# Minibinder design against ribosomal protein bL9

The target is large ribosomal subunit protein bL9 from Planctomycetota.

Target sequence: MKVLLCEDIDRLGWLGDIVEVKTGYARNYLLPQGLAKIANEASIRAIAEEKAKRAEQRKLEGKRLEEAAKAIEGAEAVIAAKANELGHLFGSVNERQIAANLREQGFEVRDEIVQLPEHIKEIGTHSVTLKFRDDLTATITVVVVPDKQDESDAEAEAS

Starting binder sequence: SEEDEEDIKRFEKYIEAYLSVFRIIKRGKGGNRRKYIRILLGMLKDILRMFLSIIEKARRRRRQ

Backbone model:
């Protein structure tokens, strides 16, 4: 039985798609719930504008993510951390610190997109991947520098 | 020697970090220029210390 979807339905299709379904599923669930209509010329015309609008919104959202990934590609995040003479950090640098630094620079970055298998424990440059989507990533450089003595004194007082 | 190679690697890594901060200032974006200049000045001091330490160790080995 062919039905016209009136909503985006997970694993079935987008609003305005015509899908083949079992007659019982359509008659007992999709049609009574208003999730679909009988596919005919009138119902297809009536939903065409909303279908086009939603398709354009999905395209714009995808383009926004692509532009965000392109804009941040090659960005650098400078993070000061306490380290010993061998360059090993007393603590570590995590995803939250990296994302916060990038947000201070004006990038729209959530903590969750920062792919950091292990927290950073050494000074120097570190390549870090941001995952905007399964097929859309960007690479940034995290530069960990030693925190200086004036800030060290302030840290000691705070603890 | 192995100790010299580690000292040189640490020095190189530190120089790379310094240059990365310098590139951020050179791009001139964001409001953190004063912060990054202060970081660069502190790193420059450390670079000098590391360089002098490498030279002093090399001088001691030449006397032996």
């Amino acid at each position: 039985m062919k039905v016209l979807l009136c909503e985006d339905i997970d694993r079935l299709g987008w609003l305005g798609d015509i899908v083949e379904v079992k007659t019982g599923y359509a008659r007992n669930y999709l049609l009574p719930q208003g999730l679909a209509k009988i596919a005919n010329e009138a119902s297809i015309r009536a939903i065409a504008e909303e279908k086009a609008k939603r398709a354009e919104q999905r395209k714009l959202e995808g383009k926004r993510l692509e532009e965000a990934a392109k804009a941040i590609e090659g960005a650098e995040a400078v993070i000061a951390a306490k380290a010993n003479e061998l360059g090993h950090l007393f603590g570590s640098v995590n995803e939250r610190q990296i994302a916060a630094n990038l947000r201070e620079q004006g990038f729209e970055v959530r903590d969750e997109i920062v792919q950091l298998p292990e927290h950073i424990k050494e000074i120097g440059t570190h390549s870090v991947t941001l995952k905007f989507r399964d097929d859309l990533t960007a690479t940034i450089t995290v530069v960990v520098v030693p925190d200086k003595q004036d800030e060290s004194d302030a840290e000691a007082e705070a603890s | 020697s192995e100790e010299d190679e580690e000292d040189i690697k640490r020095f190189e890594k530190y120089i790379e970090a310094y240059l990365s901060v310098f590139r951020i200032i050179k791009r001139g974006k964001g409001g953190n220029r004063r912060k990054y200049i202060r970081i660069l000045l502190g790193m420059l001091k450390d670079i000098l210390r590391m360089f002098l330490s490498i030279i002093e160790k090399a001088r001691r080995r030449r006397r032996q």

All structures and binding changes described here are computed predictions, not laboratory measurements.

## Round 1: Y14V, R38Y, I39A

Y14V, R38Y and I39A together make a poorer predicted binder than the parent sequence. In the parent, Y14 on binder helix 1 rests against target I123 and P146, while I39 on helix 2 meets target V145 and R38 has no consistent partner. The variant cannot be placed reliably, perhaps because two side chains covering hydrophobic surface shrink at once.

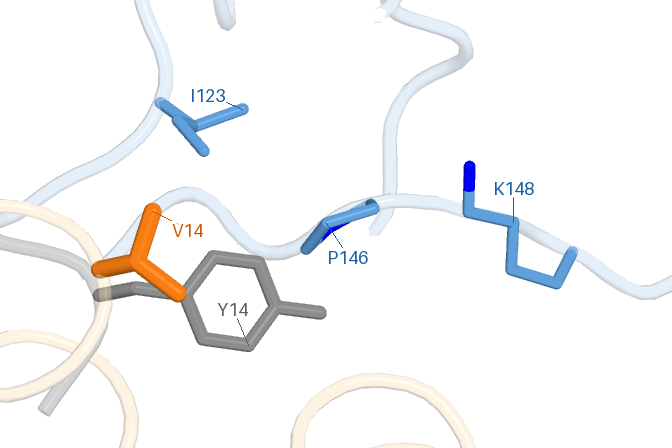
Y14V near target I123, P146 and K148, with the old side chain in gray, the new one in orange and target residues in blue. In every panel, a dashed line is a polar contact in that particular model; only those that persist from model to model count as bonds in the text.

## Round 2: K35Q, M43P

The pair K35Q and M43P is predicted to be harmful. On helix 2, the parent's M43 lies against target V145, and K35 only grazes target E104. The variant's position is uncertain. Proline lacks the backbone NH that a helix needs, so M43P is the likelier cause.

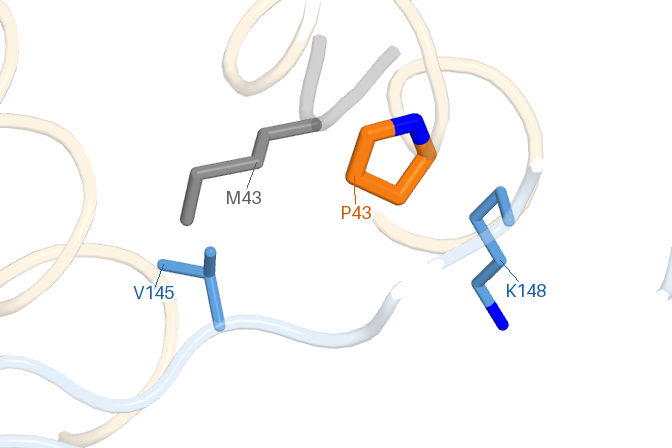
M43P beside target V145 and K148.

## Round 3: K13M, Y14R

With K13M and Y14R, the design comes out behind in the prediction and has no dependable binding mode. Methionine cannot keep the salt bridge from binder K13 to target E122, and arginine puts a charge where Y14 covers nonpolar target I123 and P146. Either could explain the loss.

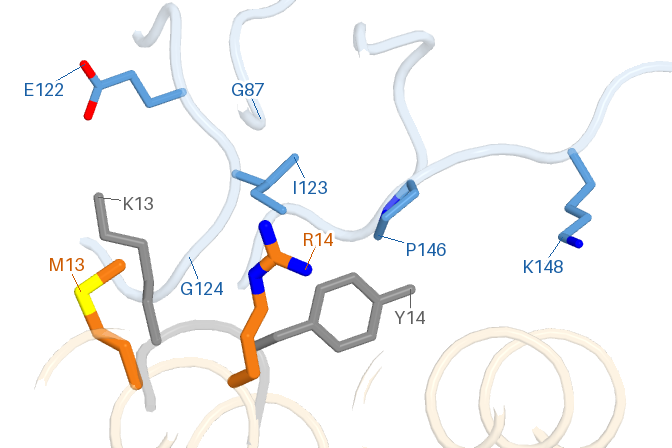
Y14R and K13M among target G87, E122, I123, G124, P146 and K148.

## Round 4: A17Y, K35Y

A17Y with K35Y gives a poorer predicted binder. The parent's A17, on helix 1, faces strand residues G124, T125 and V143 of the target and touches them lightly. Tyrosine may be too bulky for that gap, but K35 also changes, and the model gives no trustworthy placement to inspect.

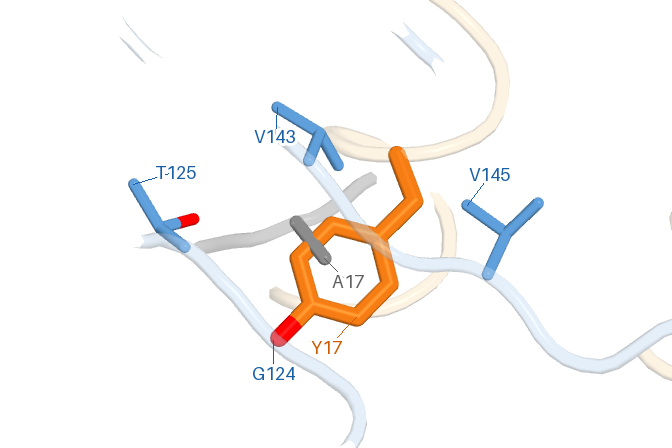
A17Y facing target G124, T125, V143 and V145.

## Round 5: Y14W, E16G, A17S

Y14W, E16G and A17S are predicted to be harmful as a set, and the docking becomes uncertain. Tryptophan keeps an aromatic ring for target I123 and P146 but needs more room. Glycine in place of binder E16, which brushes target T125, may loosen helix 1, and serine makes position 17 polar.

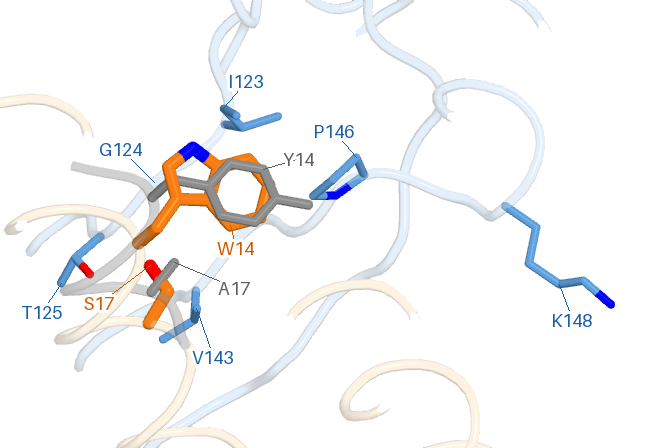
Y14W and A17S with target I123, G124, T125, V143, P146 and K148.

## Round 6: R10N, Y14R, D46N

The variant carrying R10N, Y14R and D46N comes out behind in the prediction, without a well-defined complex. Three binder contacts are at stake: R10 against target L86, Y14 against target I123 and P146, and the salt bridge from D46 to target K148, which neutral asparagine cannot form.

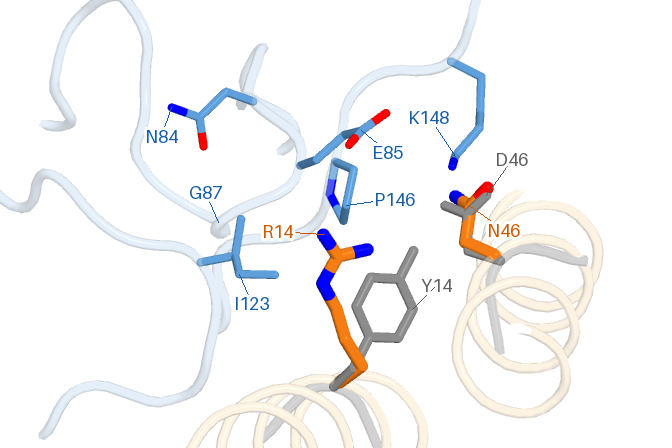
Y14R and D46N, laid onto the earlier design's pose, near target N84, E85, G87, I123, P146 and K148.

## Round 7: K13R, M43L, F51Y

K13R, M43L and F51Y yield a far better predicted binder, which becomes the parent sequence. Binder R13 keeps the salt bridge to target E122, lies against that residue and adds a hydrogen bond to the target's I123 backbone. Arginine's broad guanidinium group is well suited to serving two partners. L43 sits against target P146, where M43 meets V145, and position 51 stays out of contact.

Elsewhere, binder Y14 trades target P146 for G87, and E16 gains a backbone hydrogen bond with target T125. The gain cannot be assigned to one mutation.

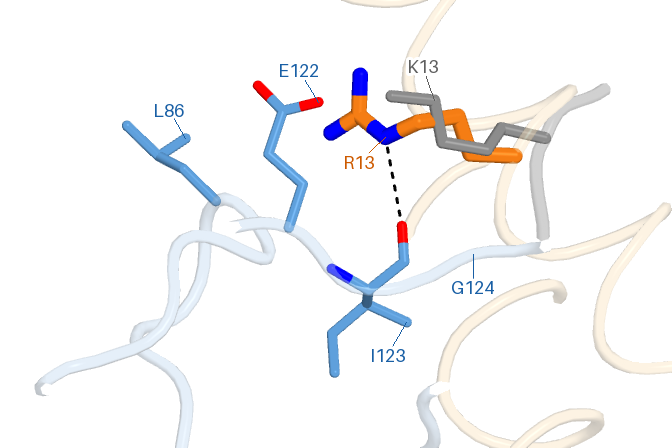
K13R beside target L86, E122, I123 and G124.

## Round 8: I25V, L48I

I25V and L48I are predicted to be helpful, and both pass into the parent sequence. Neither position, on helix 1 and helix 2 respectively, has a steady target contact before or after. The contacts do not explain the gain, which might come from how the helices fit together.

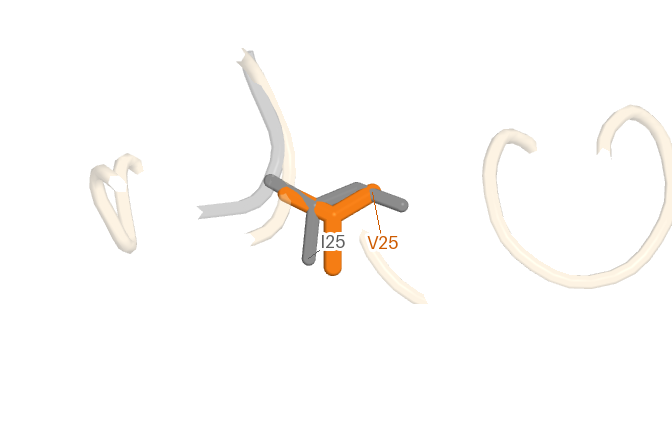
I25V, with no target residue close enough to be drawn.

## Round 9: R13L, E16N, D46W

Combining R13L, E16N and D46W makes a much poorer predicted binder with no reliable placement. Leucine cannot reproduce R13's bonds to target E122 and I123, and tryptophan cannot replace D46's salt bridge to target K148. Losing both charge pairs probably matters more than altering E16's light touch on target T125.

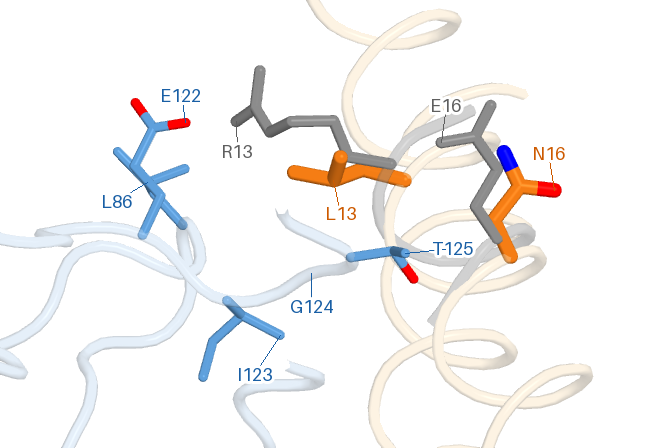
R13L and E16N near target L86, E122, I123, G124 and T125.

## Round 10: R13K, I24L, K29P

With R13K, I24L and K29P, the design comes out behind in the prediction. Binder K13 still pairs with target E122 but loses the hydrogen bond to the I123 backbone. L24 only skims target E76 and V78, whereas I24 sits against E76, and P29 in the binder's loop drops a faint contact with target Q105. Binder E16 gains a hydrogen bond to target T125. The result fits a preference for arginine at 13 without isolating it.

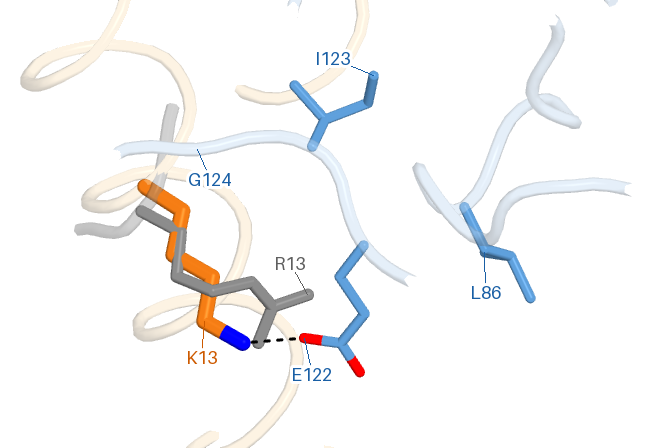
R13K beside target L86, E122, I123 and G124.

## Round 11: S20R, R38M

S20R and R38M are predicted to be harmless but no real help, so the parent sequence stays. Binder S20 contacts only target V143, while R20 also reaches T125 and T141 and forms a salt bridge with E76. Position 38 remains out of contact. Binder E16 settles against target T125, but A17 loses target G124, which may offset the additions.

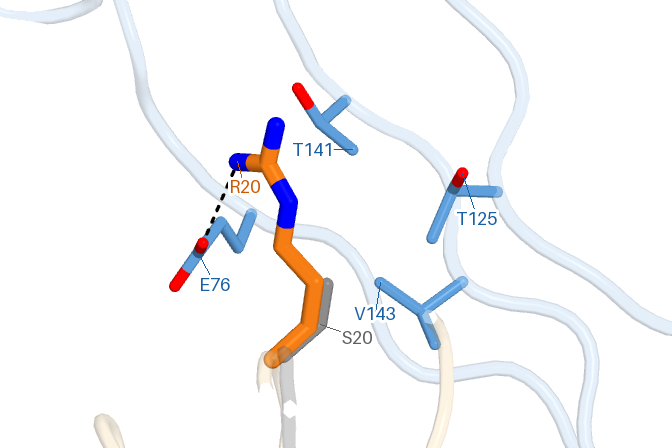
S20R with target E76, T125, T141 and V143.

## Round 12: Y14D, K29H

Y14D plus K29H is predicted to be very harmful, leaving the binding mode unresolved. The parent's Y14 covers target G87 and I123, whereas K29 hardly reaches target Q105. A short, charged aspartate is a poor substitute for a ring on that surface and is the more plausible cause.

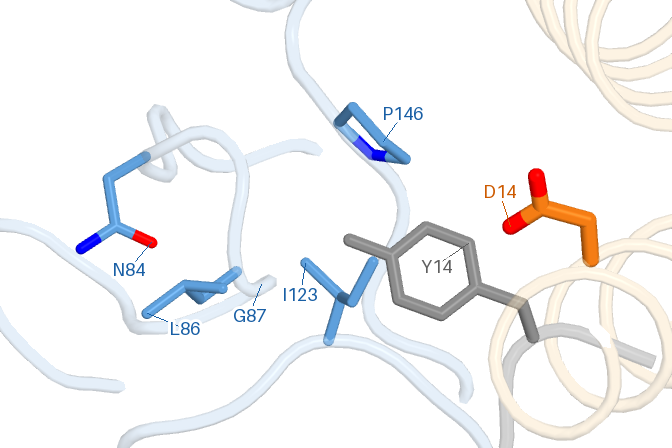
Y14D near target N84, L86, G87, I123 and P146.

## Round 13: E16D, S20V

E16D and S20V come out about level in the prediction and are not kept. Binder D16 grazes target T125 just as E16 does. V20 retains target V143 and adds E76 and T125. Again, more contact at position 20 comes without a predicted gain.

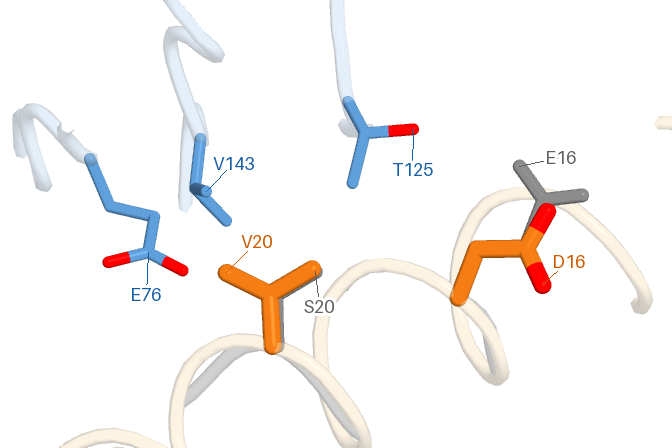
S20V and E16D next to target E76, T125 and V143.

## Round 14: A17E, V21T, R38I

A17E, V21T and R38I put the design far behind in the prediction, with no credible docking. The parent's A17 fits against target G124, V21 lightly touches target V78, V143 and V145, and R38 has no regular partner. Pressing a charge and a hydroxyl onto this largely nonpolar strand surface is probably costly.

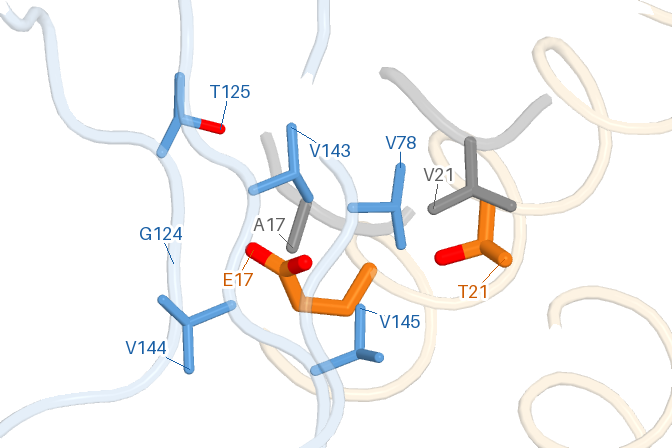
A17E and V21T facing target V78, G124, T125, V143, V144 and V145.

## Round 15: Y14G, V21I, R38L

Y14G, V21I and R38L produce a much poorer predicted binder whose position is uncertain. Glycine removes the ring that meets target G87 and I123, and it favors helices less. That may outweigh the extra methyl group facing the target's valines at 21 and the change at noncontacting position 38.

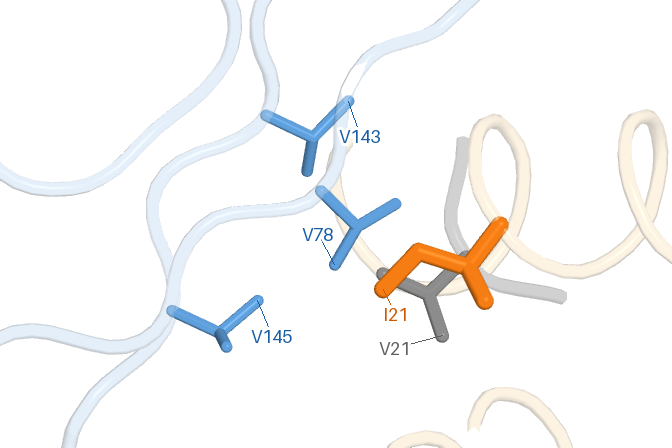
V21I near target V78, V143 and V145.

## Round 16: R10E, Y14Q

Together, R10E and Y14Q are predicted to be strongly harmful, and no convincing complex emerges. Binder R10 lies along target L86 and hydrogen-bonds to its backbone. Glutamate reverses the charge near a loop containing target E85 and may be repelled, while glutamine gives up Y14's aromatic cover of target G87 and I123.

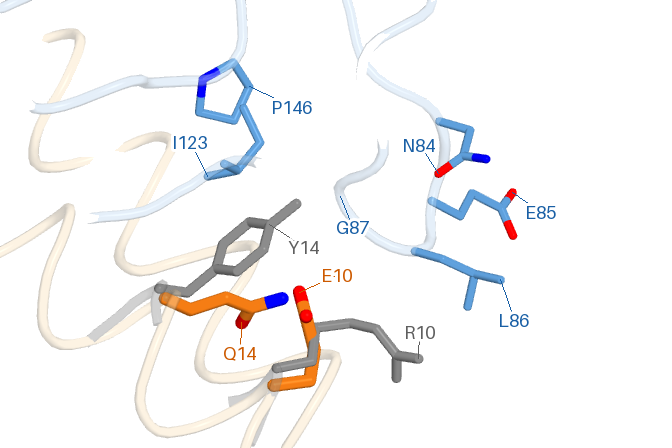
Y14Q and R10E, laid onto the earlier design's pose, with target N84, E85, L86, G87, I123 and P146.

## Round 17: A17S, V21T

A17S with V21T comes out far behind in the prediction and cannot be docked with confidence. Sizes change little, but each mutation brings in a hydroxyl, at 17 against target G124 and at 21 beside target V78, V143 and V145. This suggests that at least one of these binder positions needs to stay nonpolar.

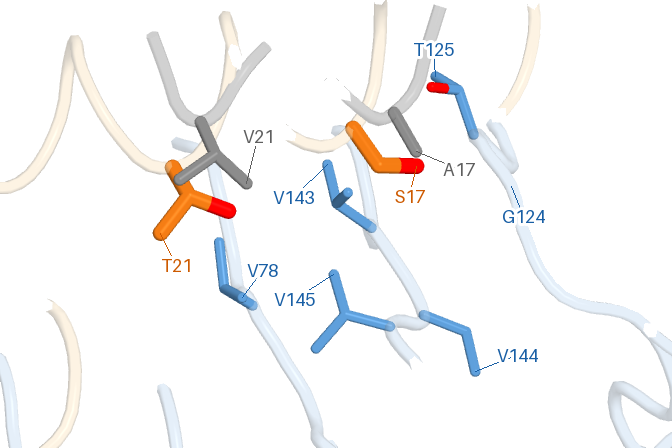
A17S and V21T facing target V78, G124, T125, V143, V144 and V145.

## Round 18: R10A, S20A

R10A and S20A make a better predicted binder, and both are kept. Binder A10 still touches target L86, though R10's backbone hydrogen bond is gone, and A20 keeps target V143. Binder R13 now also leans on target I123, Y14 regains target P146, and E16 hydrogen-bonds to target T125. The alanines may stabilize helix 1 or let it sit more snugly, though their separate effects are unknown.

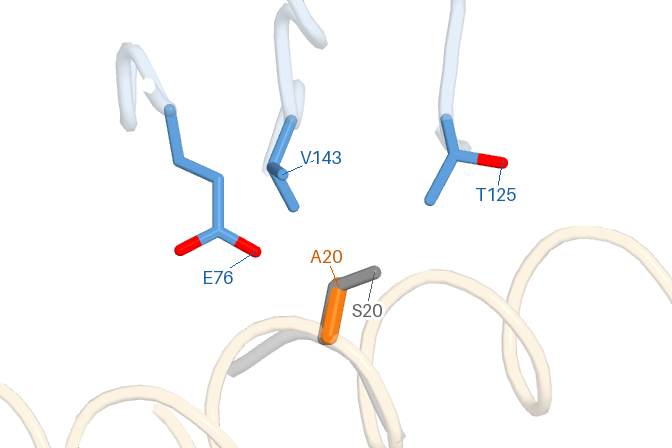
S20A beside target E76, T125 and V143.

## Final design

The best design carries R10A, K13R, S20A, I25V, M43L, L48I and F51Y. It is a far better predicted binder than the starting sequence, and its interface is modelled with confidence.

Final binder sequence: SEEDEEDIKAFERYIEAYLAVFRIVKRGKGGNRRKYIRILLGLLKDIIRMYLSIIEKARRRRRQ

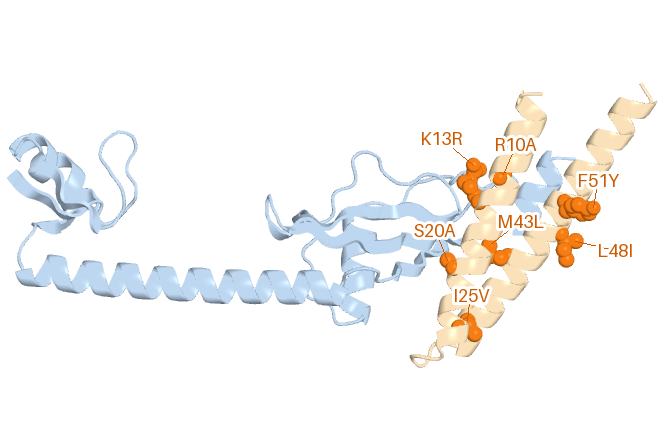
The whole final complex, with the target in pale blue, the binder in pale orange and side chains that differ from the start as orange spheres.

## What the predictions favor

Binder helix 1 carries much of the interface. The predictions favor arginine at 13, bridging to target E122 and hydrogen-bonding to the backbone of L86 and I123, and tyrosine at 14, covering target G87, I123 and P146. Every variant replacing Y14 falls behind, although always with other mutations present. Small nonpolar A17 and V21 suit the target's strands. Alanine serves at 10 and 20, and larger side chains at 20 add contacts without evident benefit.

On helix 2, hydrophobic Y36, I39, L43 and M50 meet target V78, V145, P146 and L86, respectively. Polar contacts complete the interface: binder E6 with target H88, E16 with T125, R27 with E76, D46 with K148, and R49 with the E85 backbone.

With the caution that no mutation is tested alone, the predictions argue against replacing Y14, putting bulky or polar groups at 17, adding a hydroxyl at 21, removing the charges at 13 and 46, or placing proline or glycine within the contacting helices.